Client: I have a nanobody directed at a DUF4279 domain-containing protein from Erysipelotrichaceae.

Target sequence: MEDSGICSLIIKGENLNFKKIEKVIGIESTQKFEKGKIVSKVIGKIEFDLIRFDIKVDKGESPNNALNKLADTLLESKDFLKKNKDVYDIYLNCYIQSDYAQVNYVISSEVIKKISLLDLNLKISLLSWGGAELD

Starting nanobody: QVQLVESGGGLVQSGDSLRLSCTASGRDFDFLLTGWYRQAPGKRRELVADIFGGTDTDYADSVKGRFTISRDNTKDTVYLQMNSLKPEDTAVYYCNAASALDDEAYWGKGTQVTVSS

How does it sit?

Consultant: The prediction finds no reliable placement for it. All structures and binding changes here are computed, with none measured at the bench. Numbering runs sequentially along each chain, without an antibody scheme.

Client: The first trial makes F31G and L33I in the nanobody's CDR1. What happens?

Consultant: It ranks lower, so the start remains the running best. One substitution removes an aromatic ring and the other moves a branch point, but neither design has a dependable pose, so contacts cannot explain the result.

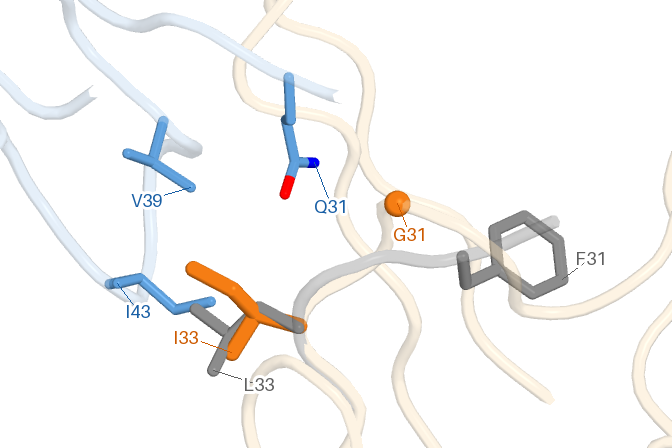
Binder L33I and F31G near target Q31, V39 and I43, with the old binder overlaid on the new pose, old side chains gray, new ones orange and target residues blue. Throughout, dashed lines are the polar contacts of just the one model drawn; the text goes by what most predictions agree on, which may be fewer bonds.

Client: What about G54T in CDR2 with A98I in CDR3?

Consultant: That ranks far higher and becomes the running best. A pose emerges, with binder I98 against Y95 on a target strand, while binder T54 makes no consistent contact. A larger hydrophobic side chain plausibly suits the tyrosine ring, though neither substitution is tested alone.

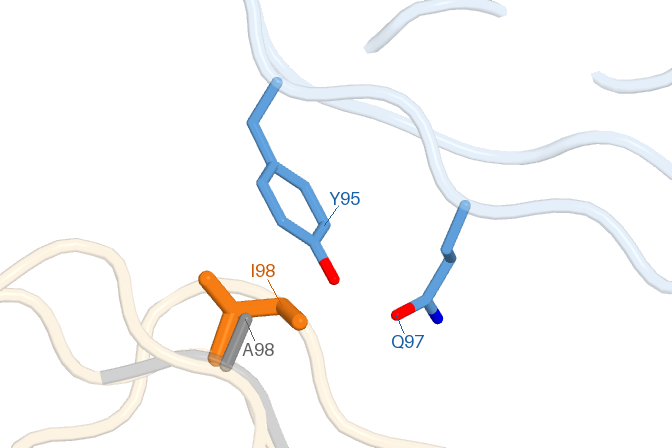
Binder A98I beside target Y95 and Q97.

Client: Keeping those, how do D58L in CDR2 and D103Q in CDR3 fare?

Consultant: They rank lower. Binder D58 loses its salt bridge to target K56 and its hydrogen bond to the K59 backbone; leucine only rests against K59. Binder D103 gives up a salt bridge to target R52, and glutamine instead reaches target I10 and Y91. Losing two charge pairs probably outweighs escaping the target's own nearby D58.

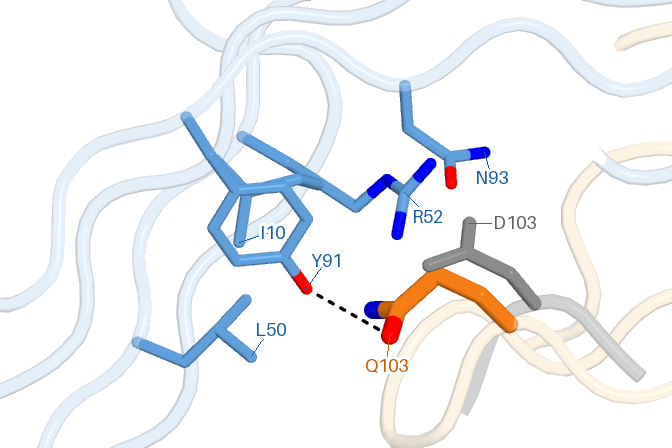
Binder D103Q with target I10, L50, R52, Y91 and N93.

Client: And R27K in CDR1 with D56F in CDR2?

Consultant: Lower than the running best. Binder R27 lies against target V39, which lysine only grazes. Phenylalanine removes an acid near target D58 but scarcely reaches target K56, so it may offer little in return. The salt bridge from binder R44 to target D99 also disappears.

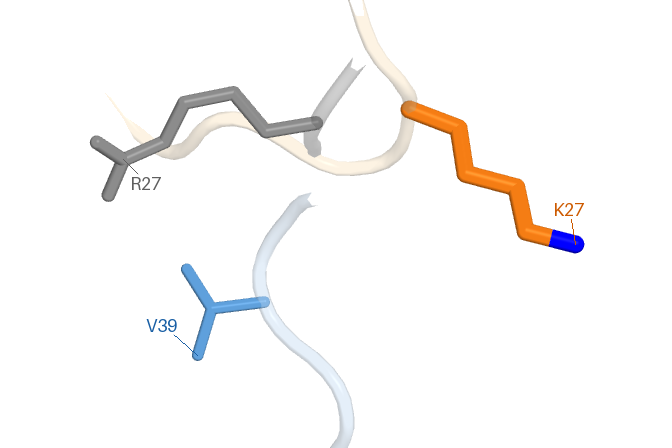
Binder R27K beside target V39.

Client: Suppose we make L32V in CDR1 and D103G.

Consultant: The design ranks lower. Binder L32 fits among target I6, Q31, R52 and D54, whereas the shorter valine keeps only I6. Glycine at binder 103 cannot pair with target R52. Either loss could account for the drop.

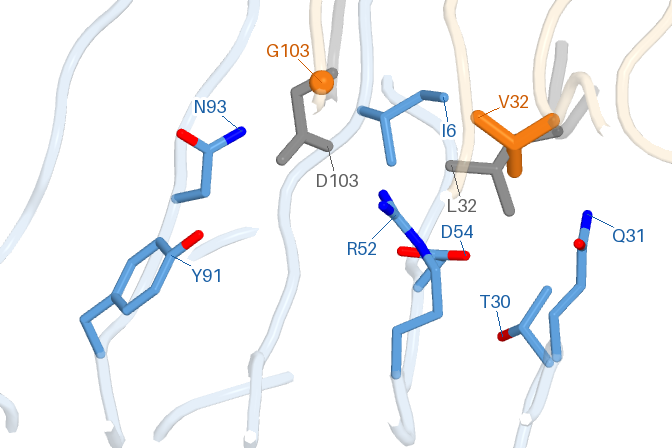
Binder L32V and D103G with target I6, T30, Q31, R52, D54, Y91 and N93.

Client: What do G26K and D28N, both in CDR1, do?

Consultant: Together they rank lower. Binder 26 only skims the target loop around S40, as glycine or lysine. Asparagine loses binder D28's salt bridge to target K37, but binder D30 takes over that partner, so charge pairing alone is an incomplete explanation. Binder L32 also leaves target Q31, and the R44 bridge breaks.

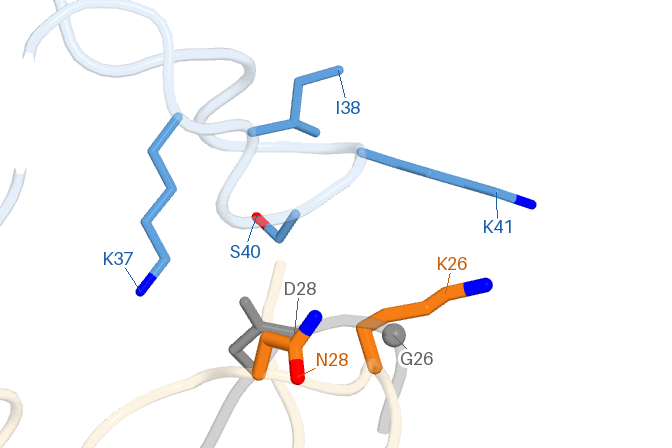
Binder D28N and G26K with target K37, I38, S40 and K41.

Client: How about L32E with I98L?

Consultant: This pair also ranks lower. Binder E32 hydrogen-bonds to target Q31, but loses R52 and brings negative charge close to target D54. Binder L98 still meets target Y95, as isoleucine does. That makes the buried or crowded acid the likelier culprit, although the substitutions are not separated.

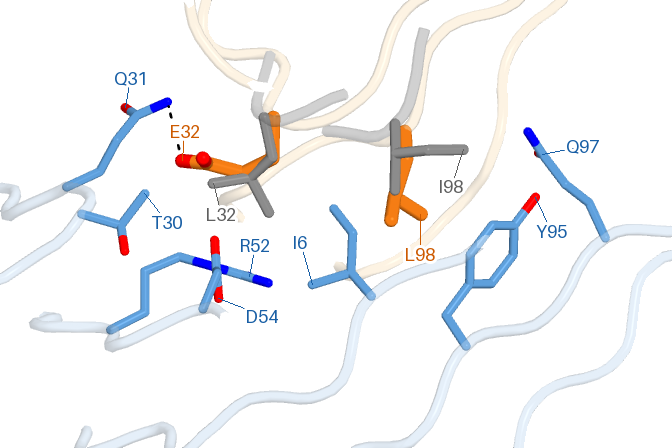
Binder L32E and I98L with target I6, T30, Q31, R52, D54, Y95 and Q97.

Client: And L32Y with L101R in CDR3?

Consultant: The ranking falls far lower, and no trustworthy pose remains. In the running best, binder L101 lies on a hydrophobic patch of target F33, V39 and I46. Arginine may suit that patch poorly, and tyrosine may be too bulky for the site binder L32 fills.

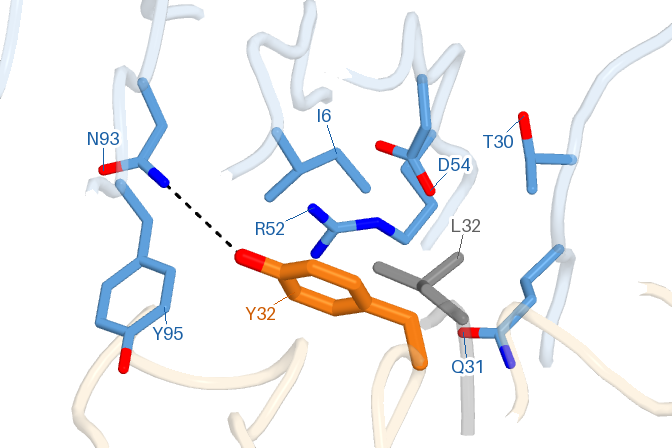
Binder L32Y with target I6, T30, Q31, R52, D54, N93 and Y95.

Client: What comes of D56Y with A100G in CDR3?

Consultant: It ranks higher, and both substitutions carry forward. Binder Y56 replaces an acid near target D58 with a ring that lies against target K56 and D58 and hydrogen-bonds to the latter. Phenylalanine lacks the hydroxyl, which may explain its sparse contact. Binder G100 gives up alanine's packing on target Q31 and F33 but keeps the backbone hydrogen bond to R52. Tyrosine looks the likelier contributor, though that is an inference.

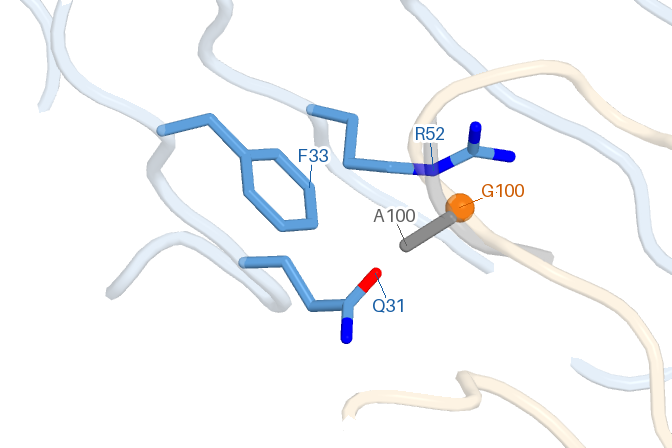
Binder A100G with target Q31, F33 and R52.

Client: From there, what about D58Y with N96S in CDR3?

Consultant: That ranks lower. Binder Y58 stays against target K59 but loses the hydrogen bond to its backbone. Serine, shorter than binder N96, fails to keep the hydrogen bond to target Q97. The two lost polar links are a plausible cause.

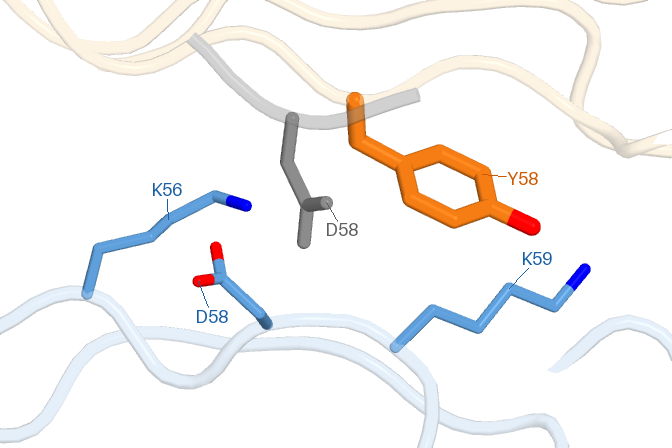
Binder D58Y with target K56, D58 and K59.

Client: And D28S with F52L in CDR2?

Consultant: These rank higher, giving a new running best. Binder S28 trades the salt bridge to target K37 for a backbone-to-backbone hydrogen bond with V39. Binder L52 keeps target T30 and D54 while releasing I6 and K56. Nearby, binder D30 settles against target K37, F31 bonds through its backbone to target Q31, and L32 gains target R52. The smaller side chains may let CDR1 seat more closely.

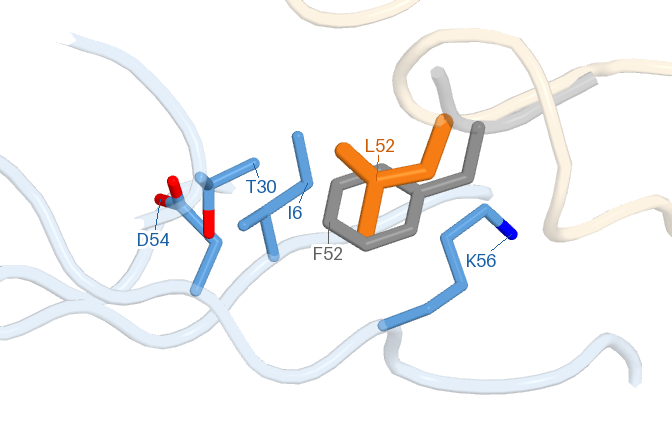
Binder F52L with target I6, T30, D54 and K56.

Client: How does that design take I98N and D103E?

Consultant: It ranks far lower. Binder I98 covers target Y95 and Q97, while polar asparagine hardly meets Y95. Binder D103 pairs with target R52, hydrogen-bonds to N93 and rests on Y95; the longer glutamate abandons all three for a salt bridge to target K123. Keeping the charge appears insufficient when the reach changes, though the lost isoleucine may matter as much.

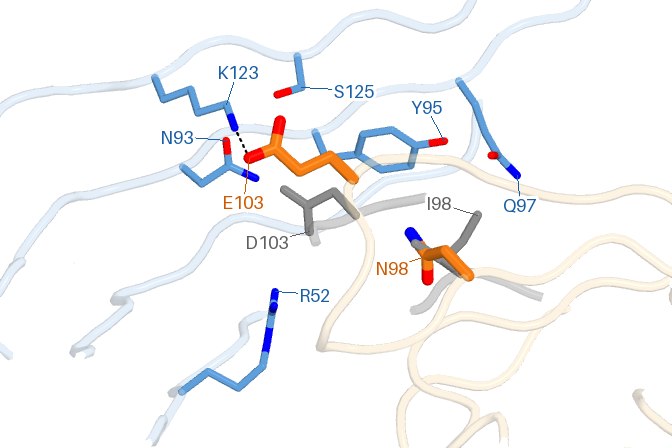
Binder D103E and I98N with target R52, N93, Y95, Q97, K123 and S125.

Client: What about F29I in CDR1 and A105P in CDR3?

Consultant: They come out lower, despite new packing. Binder I29 reaches target V39, where phenylalanine has no lasting contact, and P105 presses on target L127, which alanine only brushes. However, binder S28 loses its backbone bond to V39, and D30 its salt bridge to target K37. Disturbing CDR1 may cost more than the packing gains.

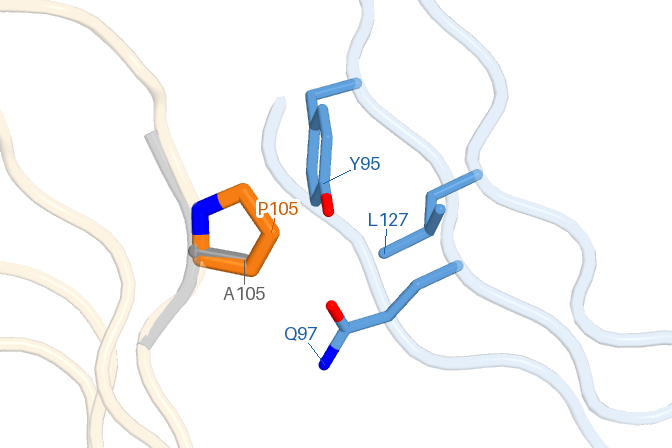
Binder A105P with target Y95, Q97 and L127.

Client: And G26F with Y56L?

Consultant: The result ranks lower. Binder F26 has no more than glycine's glancing contact with target S40. Leucine at binder 56 loses tyrosine's packing and hydrogen bond to target D58 and only grazes K56, consistent with a need for both ring and hydroxyl. Binder D30 also loses target K37.

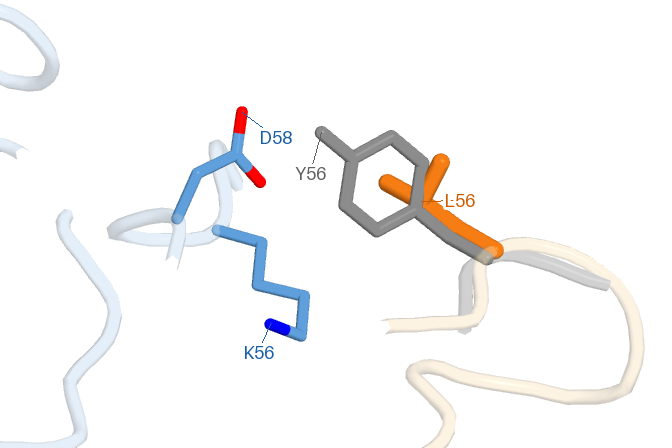
Binder Y56L with target K56 and D58.

Client: What happens with D50E and D58N in CDR2?

Consultant: The ranking is about level, and the running best stays. Binder E50 preserves aspartate's hydrogen bond to target S4 and salt bridge to K56, adding packing on that lysine. Binder N58 loses its own K56 bridge and K59 backbone bond, but no longer sets a negative charge beside target D58. Gains and losses may cancel.

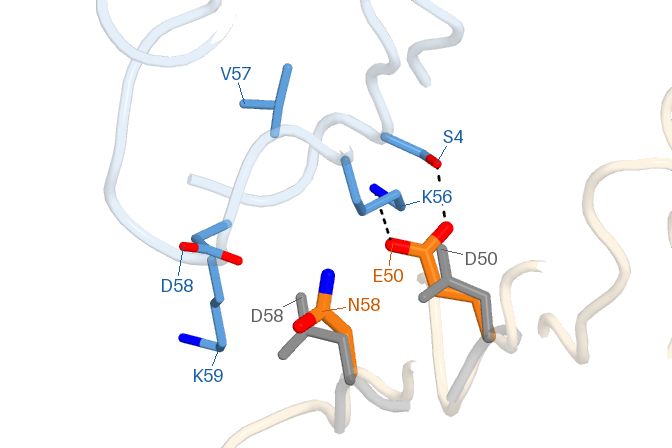
Binder D58N and D50E with target S4, K56, V57, D58 and K59.

Client: And S28D with L32I?

Consultant: There is little change in rank, so neither is kept. Binder I32 touches the same target residues as leucine. Binder D28 keeps the backbone bond to target V39 and takes K37 from binder D30, suggesting that either acid can serve that lysine and that the backbone bond does not need serine.

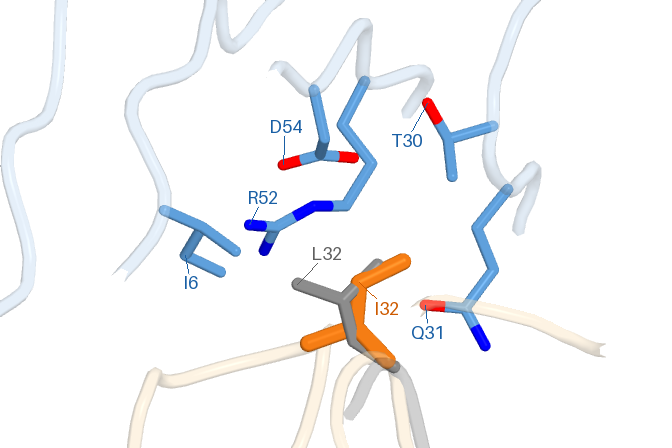
Binder L32I with target I6, T30, Q31, R52 and D54.

Client: Which design is best overall?

Consultant: The one carrying D28S, F52L, G54T, D56Y, A98I and A100G. It ranks far higher than the start and has a confidently predicted interface.

Final nanobody: QVQLVESGGGLVQSGDSLRLSCTASGRSFDFLLTGWYRQAPGKRRELVADILGTTYTDYADSVKGRFTISRDNTKDTVYLQMNSLKPEDTAVYYCNAISGLDDEAYWGKGTQVTVSS

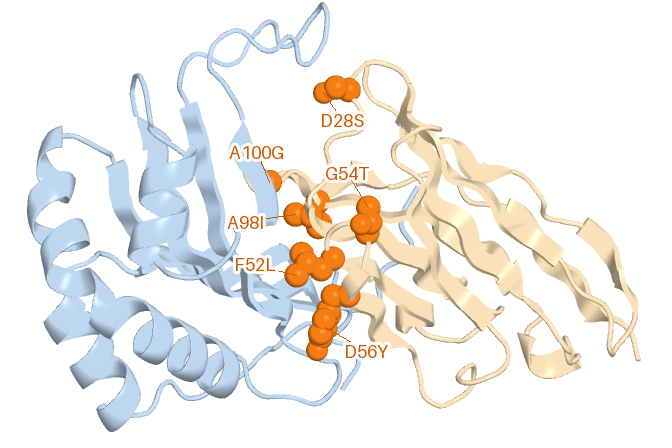
The final complex, with the target pale blue, the binder pale orange and side chains that differ from the start as orange spheres.

Client: So what does this target want from a binder?

Consultant: The predictions favor a mix of medium hydrophobic side chains and well-placed acids across its strands, though paired substitutions leave individual credit uncertain. They favor isoleucine at binder 98 over target Y95 and Q97, leucine or isoleucine at binder 32 by target I6 and Q31, and leucine at binder 52 and 101. Tyrosine suits binder 56, against target K56 and D58.

For charge pairs, they favor aspartate at binder 103 for target R52, an acid at binder 50 for target K56, and one at binder 28 or 30 for target K37. Binder N96 bonds to target Q97, while framework Y37, R44, R45 and W107, never varied, extend the interface to target D99, W129 and L134.

The predictions disfavor designs with a shorter, acidic or aromatic residue at binder 32, a hydrophobic one at 58, a polar one at 98, arginine at 101, or glutamine, glycine or glutamate at 103.